The target was GMP synthase from Saprospirales.

Target sequence: MRIKVAILDLNDNTPNLGLGSIVEHVKAFPGNLEYKIFDVRHKHEVPGLDFDIYISSGGPGDPRVGDGIWDPAYYAWLDSVHKFNLGKQGEKKYVFFICHSFQLACIYFKFGELRLRNKKSFGTYPCYLTGNGLYEDNFKGLPNPMYIADFRSFEVIKDDYEVKSNTFPKVLAIEQINPIEPRQRAIMAVRFSPEMIGTQFHPEAYPEGMYDYFNQPDRRDSVIAEHGEERMNQMIRDLGHPNKITLTNSTILPNFLRQSTKCVKECRLKEAAGAV

Starting minibinder sequence: MADVKFSDLSPDQKRWFLARYRFMAGFTASQLEELLERADAGDETVTDGLSPEQREAFEFIRFRLRKIFGPLD

Co-folded model of the target and the binder:
């Protein structure tokens, strides 16, 4: 039986790089994956428990505010998957939360606090792995710092980053220090459970898509006016660097898919052999 | 198991790979695709026109292709 992937689209029915890249990761994966896209915000669609793997996209807006329809449905879906995984059956459901979805997961698990950033994140950045992050299988092969794509107005803050224990949730990555305007560093990745992981950044962002995005005529001028030419040039260099955005994009989601499909297949083989 | 070649990838896999890796040394998608196809065909001269930086990038790109689409260890 084919492994089934649900893609939860939180982009509010607007064209974006995120959804298409998630779909491309699933289609390029060297396994025979079946997938379905759920339009969470526009059509109020959420998946059931008949999927093995869930990837929940980024999206716009304040993570604390919904329309009273999609947000309760989203949390009901998340709760149903979480409770399924707490059951005594061997089968598990695997979830990756991206950006806006990461913030929603933090709200659901009551992990940290949401606040508005002083300045929006836009572009490429170094991101620092914690001790837990260094041992995270989805991050295996990444340097420290890893380089990430980050586009957001909100951040997740928690006083105790260094939960060095075998308990969940585990903080995997944190924001770089700002030496000019020091403030508490945002949480950038969390493993919520053995089956659920999320990143504040966009692991699905890829060099060609970002390059094309930055080089649209009106946008290029706007980016330079807001961030400066030196910052724009740095972002372009990061896109061309083999161990920065390219490596992160070709590591995190591929590793997530590889490891979650491996676990699904192993569980199915055990049940076929055990028959009890 | 035979080594995975770029030429053996699905259209979706080829697009995915080129969109991520062509930027390392300023290749166009067509340039990188041609280089990979020539290497798959056994062309030992595939890197002759490349700068030292492009040669290093191309060899890294081939390594990554095998790691991403090749058999697991």
């Amino acid at each position: 039986m084919r492994i089934k992937v649900a893609i939860l689209d939180l982009n509010d029915n607007t064209p974006n790089l995120g959804l298409g890249s998630i779909v491309e990761h699933v289609k390029a994966f060297p396994g025979n994956l079946e997938y379905k896209i759920f339009d969470v915000r526009h059509k109020h669609e959420v998946p059931g428990l008949d999927f093995d793997i869930y990837i929940s996209s980024g999206g716009p807006g304040d993570p604390r505010v919904g329309d009273g329809i999609w947000d309760p449905a989203y949390y009901a879906w998340l709760d149903s998957v979480h409770k399924f995984n707490l059951g005594k059956q061997g089968e598990k459901k695997y979830v990756f939360f991206i950006c806006h979805s990461f913030q929603l997961a933090c709200i659901y698990f009551k992990f940290g606090e949401l606040r508005l950033r002083n300045k929006k994140s836009f572009g490429t950045y170094p991101c620092y792995l914690t001790g837990n992050g260094l041992y995270e299988d989805n991050f295996k092969g990444l340097p420290n710092p890893m380089y990430i794509a980050d586009f957001r107005s909100f951040e997740v803050i928690k006083d105790d980053y260094e939960v060095k224990s075998n308990t969940f949730p585990k903080v995997l990555a944190i924001e770089q220090i700002n030496p000019i305007e020091p403030r508490q560093r945002a949480i950038m990745a969390v493993r919520f459970s053995p089956e659920m992981i999320g990143t504040q950044f966009h692991p699905e962002a890829y060099p060609e898509g970002m390059y094309d995005y930055f080089n649209q005529p009106d946008r290029r001028d706007s980016v330079i006016a807001e961030h400066g030419e030196e910052r724009m040039n740095q972002m372009i260099r990061d896109l061309g660097h083999p161990n920065k955005i390219t490596l992160t994009n070709s590591t995190i989601l591929p590793n997530f898919l590889r490891q979650s499909t491996k676990c699904v297949k192993e569980c199915r083989l055990k049940e076929a052999a055990g028959a009890v | 198991m035979a080594d995975v070649k770029f030429s053996d990838l699905s259209p979706d896999q080829k697009r995915w790979f080129l969109a991520r890796y062509r930027f390392m040394a300023g290749f166009t998608a067509s340039q990188l695709e041609e280089l990979l196809e020539r290497a798959d065909a056994g062309d030992e001269t595939v890197t002759d026109g490349l700068s030292p930086e492009q040669r290093e990038a191309f060899e890294f790109i081939r390594f990554r292709l095998r790691k991403i689409f090749g058999p697991l260890d």

All structures and binding outcomes here are computational predictions, and none was measured experimentally.

## W16M

Replacing W16 in the binder's first helix with methionine had a strongly negative predicted effect. The tryptophan had lain against target E24, H25, A28 and S250 and hydrogen-bonded to H25, whereas the variant could not be placed reliably on the target. A flexible chain probably could not cover the surface spanned by the broad indole ring. The starting sequence remained the working design.

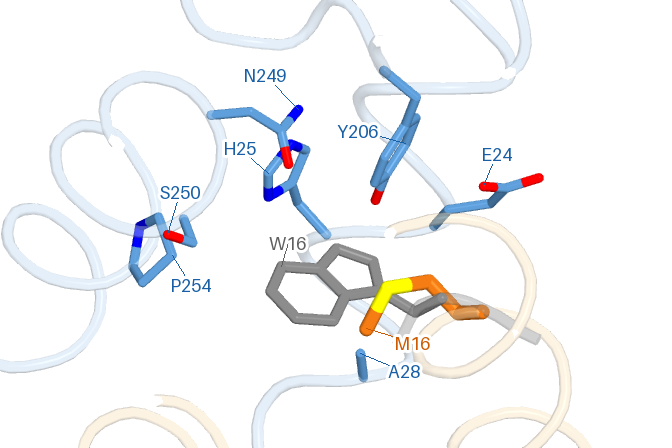
W16M is shown with the old side chain in gray, the new one in orange and target residues, including E24, H25, A28 and S250, in blue. These views use one predicted model apiece and draw its polar contacts as dashes; the text follows the consensus of the predictions, so the two can differ.

## R20K

The predicted effect of R20K, also in helix 1, was strongly negative, and the mutation was dropped. Arginine had formed a salt bridge with target E24, hydrogen-bonded to S21 and N249, and rested against Y206. With lysine, no dependable binding arrangement emerged. Since the charge was conserved, the site probably depended on arginine's reach and its branched hydrogen-bonding group.

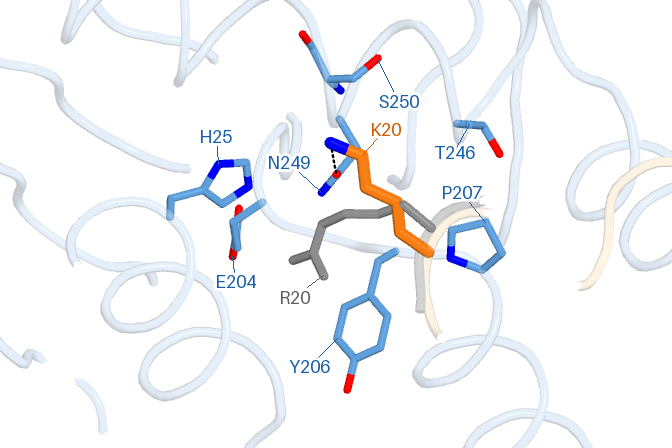
R20K is shown among target residues including Y206, T246, N249 and S250.

## M24A

M24A shortened a helix 1 side chain and had a positive predicted effect. Alanine still touched target P242, as methionine had. Elsewhere, binder K67 gained a backbone hydrogen bond to target R258, while binder R22 lost its packing against target E208 and binder R64 its hydrogen bond to target S250. The longer side chain seemed unnecessary, although these mixed changes did not clearly explain the gain. The variant became the working design.

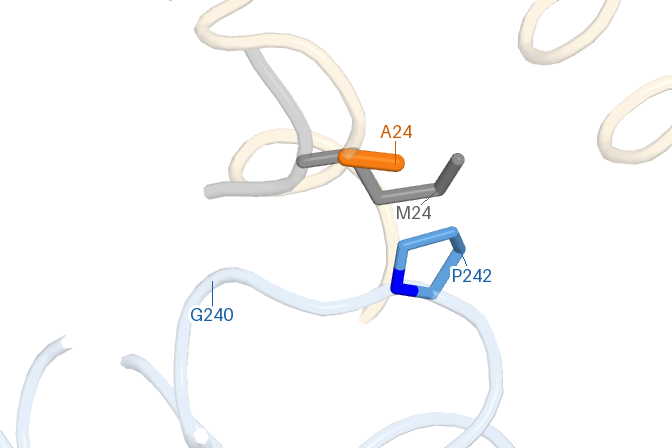
M24A is shown beside target G240 and P242.

## D12S

For D12S in helix 1, the predicted effect was negative. Aspartate had formed a salt bridge with target K27, which serine only grazed. A new contact between binder D73 and target K262 apparently did not make up for the lost charge pair, and D12 was retained.

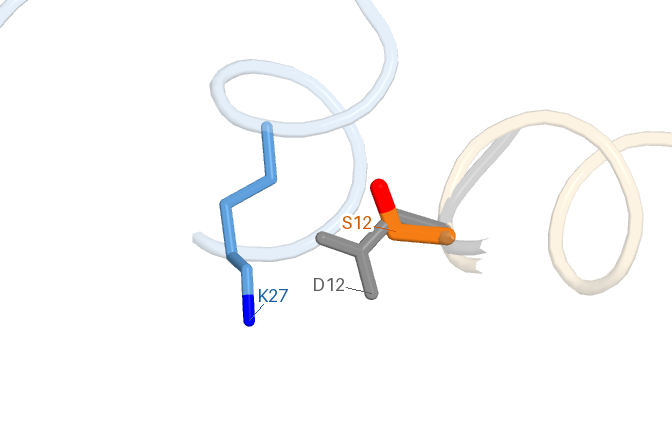
D12S is shown next to target K27.

## F23W

Enlarging a helix 1 aromatic ring through F23W had a negative predicted effect, so the working design stayed unchanged. Tryptophan sat against target P207, E208 and Y211, just as phenylalanine had. The larger ring may have fitted less comfortably, but the contacts themselves offered no explanation.

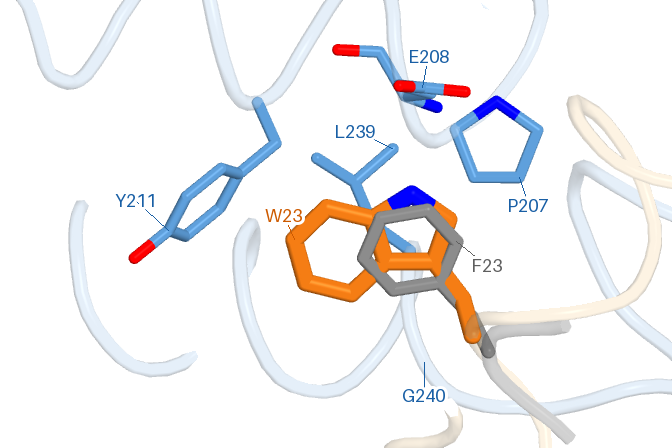
F23W is shown with target P207, E208, Y211, L239 and G240.

## Q13L

The helix 1 mutation Q13L was strongly negative in its predicted effect and was discarded. Glutamine had touched target A28 and hydrogen-bonded to its backbone, while the variant's position on the target was uncertain. Leucine's side chain cannot form hydrogen bonds, which suggested that this polar link helped to locate the helix.

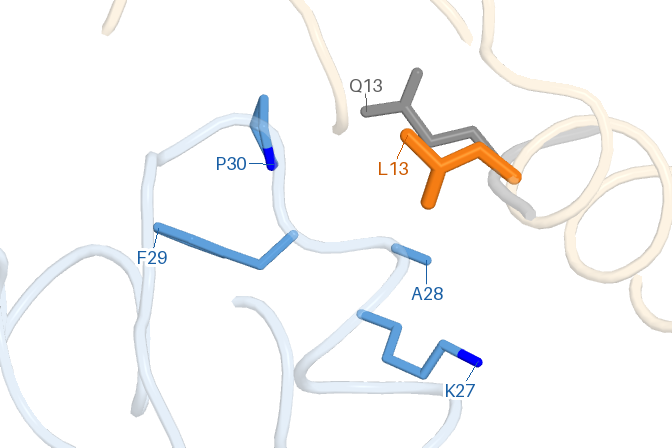
The Q13L variant is laid onto the earlier design's pose, near target K27, A28, F29 and P30.

## Y21F

Y21F removed a hydroxyl group from helix 1, and the predicted effect was positive. The ring stayed against target T246 and S250. Tyrosine's hydrogen bond to S250 disappeared, but binder R64 regained one to that same serine. The ring thus appeared to be the useful part, with the hydroxyl perhaps competing with R64. Y21F joined M24A in the working design.

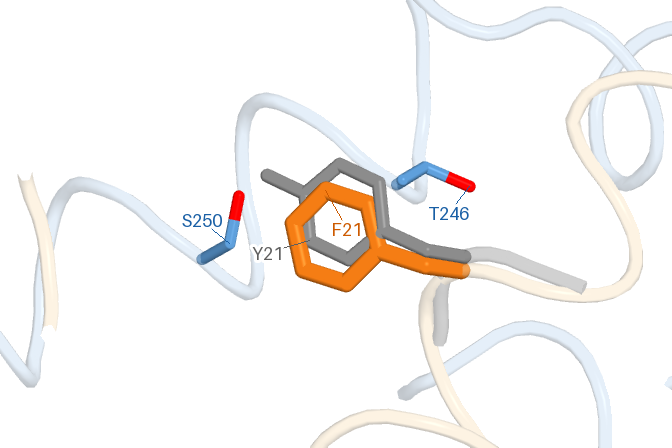
Y21F is shown alongside target T246 and S250.

## W16S

Introducing W16S into helix 1 produced a strongly negative predicted effect, and the mutation was not kept. In the working design, tryptophan covered target E24, H25, A28, S250 and P254. Serine instead contacted E24 and Y206, with hydrogen bonds to both. Binder R20 also changed partners, losing its bonds to target S21 and E24 and engaging H25 and S250. The large ring therefore seemed both to fill the site and to support the neighboring polar network.

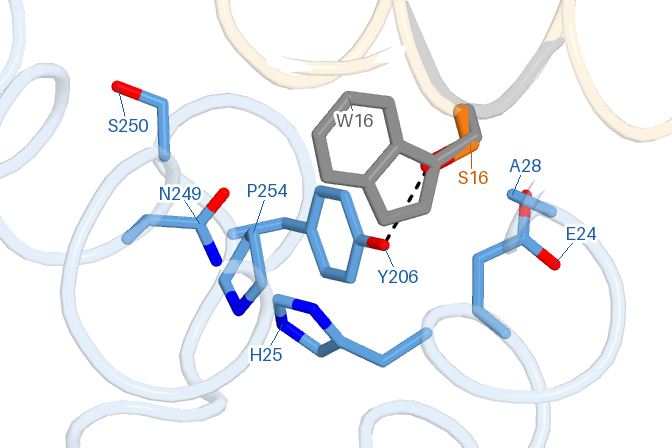
W16S is shown amid target residues including E24, H25, A28, Y206 and S250.

## I68H

In the binder's third helix, I68H had a negative predicted effect. Isoleucine had made a backbone hydrogen bond to target R258, whereas histidine leaned on target P254. Binder W16 lost its own contact with P254, and binder A19 and R20 lost contacts with target E208 and T246, respectively. Histidine may have crowded helix 1, outweighing gains such as a hydrogen bond from W16 to target H25. The working design kept I68.

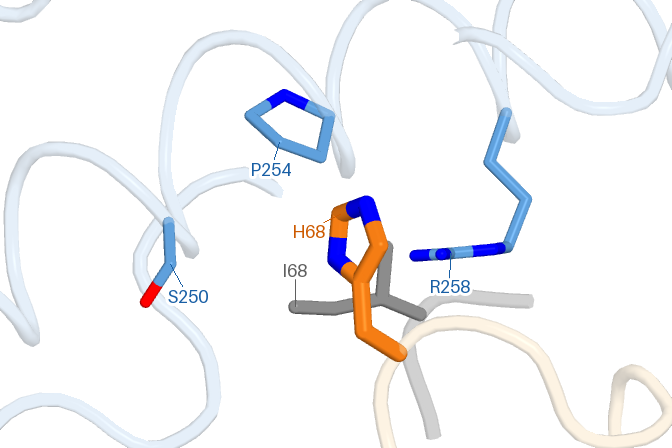
I68H is shown near target S250, P254 and R258.

## R64K

The predicted effect of R64K in helix 3 was strongly negative. Arginine had lain against target L247 and hydrogen-bonded to T251 and to the side chain and backbone of S250. Lysine made only glancing contact with these residues, and binder W16 lost its packing against S250. As at binder position 20, charge alone appeared unable to replace the guanidinium group, and arginine was retained.

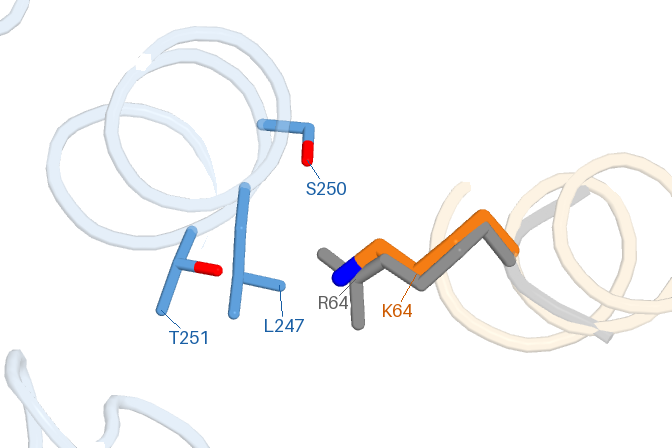
R64K is shown with target L247, S250 and T251.

## F23N

F23N placed a small polar residue in helix 1, with a negative predicted effect. Asparagine kept the contact with target P207 but lost those with E208 and Y211, and binder F69 came away from target P30. Together with F23W, this suggested that a phenyl ring suited the patch in both size and character. F23 stayed in place.

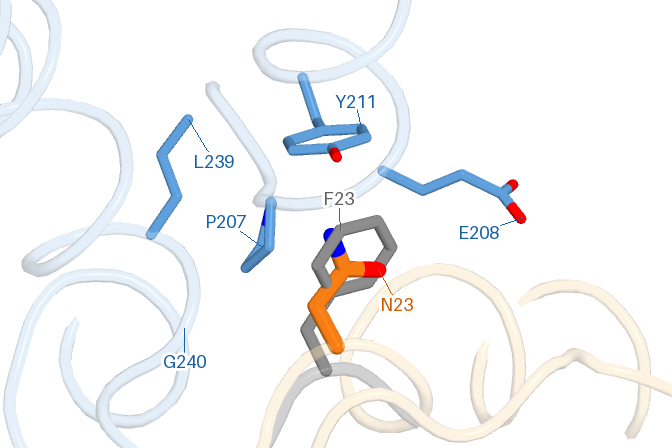
F23N is shown beside target residues including P207, E208 and Y211.

## W16H

With W16H in helix 1, the predicted effect was strongly negative, and the variant was set aside. Tryptophan had bridged the target helix carrying E24, H25 and A28 and the one carrying S250 and P254, but histidine yielded no trustworthy model of the complex. Methionine, serine and now a smaller aromatic ring had all fared poorly, pointing to a need for the full indole surface.

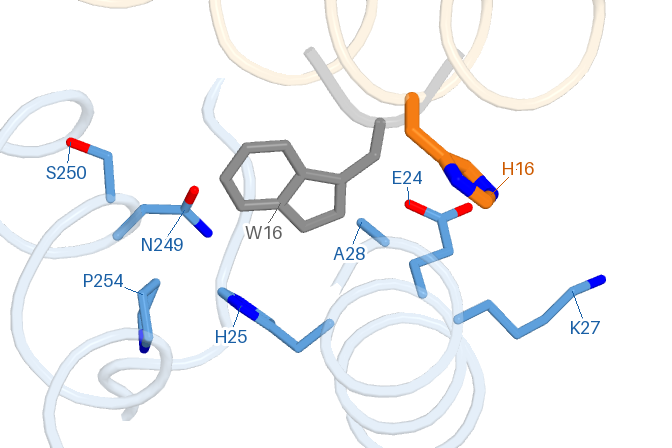
W16H is shown among target residues including E24, H25, A28, S250 and P254.

## G70Q

G70Q, in the loop following helix 3, had a positive predicted effect and entered the working design. Glycine had only brushed target R258, whereas glutamine made a backbone hydrogen bond to it. Binder P71 lost its own backbone bond to R258, and binder F69 lost contact with target P30. Because the new bond used the backbone, the benefit may have come from reshaping or stiffening the loop.

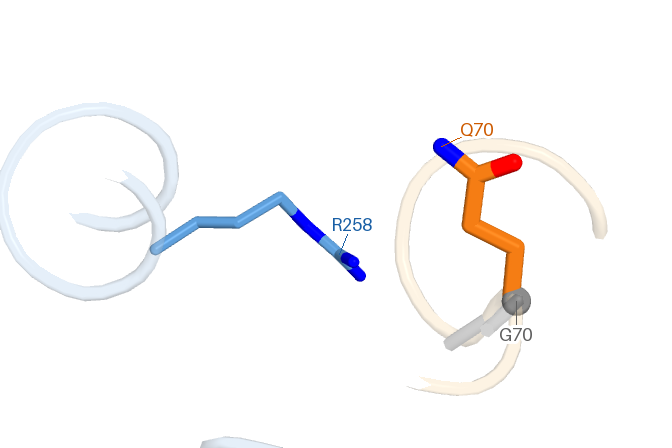
G70Q is shown next to target R258.

## L72E

Further along that loop, L72E gave a negative predicted effect and was not adopted. Leucine had nestled against target F29, P30 and R258. Glutamate formed a salt bridge with R258 but left F29 and P30, and binder Q70 lost its backbone bond to R258. The new charge pair was apparently worth less than the nonpolar contacts and hydrogen bond it displaced.

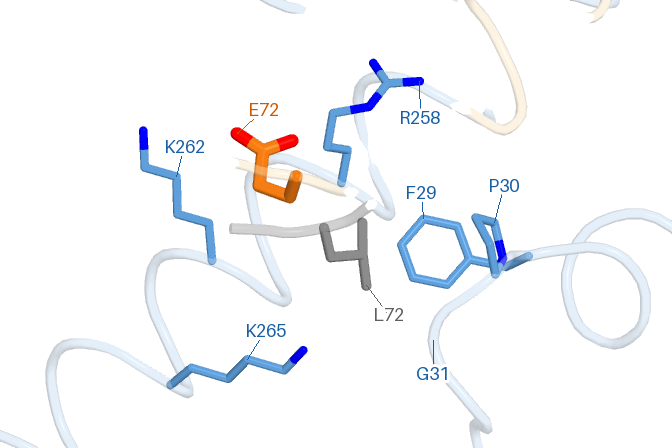
L72E is shown with target residues including F29, P30 and R258.

## Final design and target preferences

The best design combined M24A, Y21F and G70Q. Their joint predicted effect relative to the start was strongly positive, and the interface was modelled with confidence.

Final sequence: MADVKFSDLSPDQKRWFLARFRFAAGFTASQLEELLERADAGDETVTDGLSPEQREAFEFIRFRLRKIFQPLD

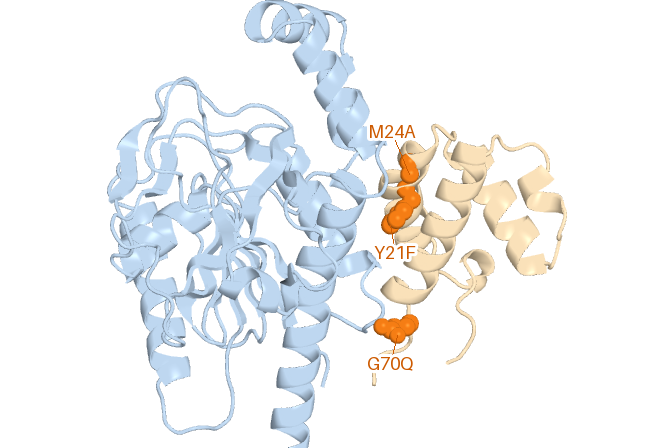
The final complex is shown with the target in pale blue, the binder in pale orange and the side chains that differ from the start as orange spheres.

The predictions favored an interface carried by binder W16, Q13, R20 and R64. Position 16 called for a large aromatic ring spanning the target helices, and position 13 for a hydrogen-bonding side chain reaching the backbone of target A28. Positions 20 and 64 called for arginine, facing the polar groups around target E24 and S250, respectively.

Around this core, the preferred binder had an acidic residue at 12 opposite target K27, phenylalanine at 21 and 23, and a small side chain at 24. Toward its C terminus, the predictions favored isoleucine over histidine at 68, glutamine over glycine at 70, and nonpolar leucine at 72 against target F29 and P30. They argued against shrinking binder W16, exchanging R20 or R64 for lysine, making position 13 nonpolar, neutralizing position 12, moving to a larger ring or a small polar residue at 23, and placing a negative charge at 72.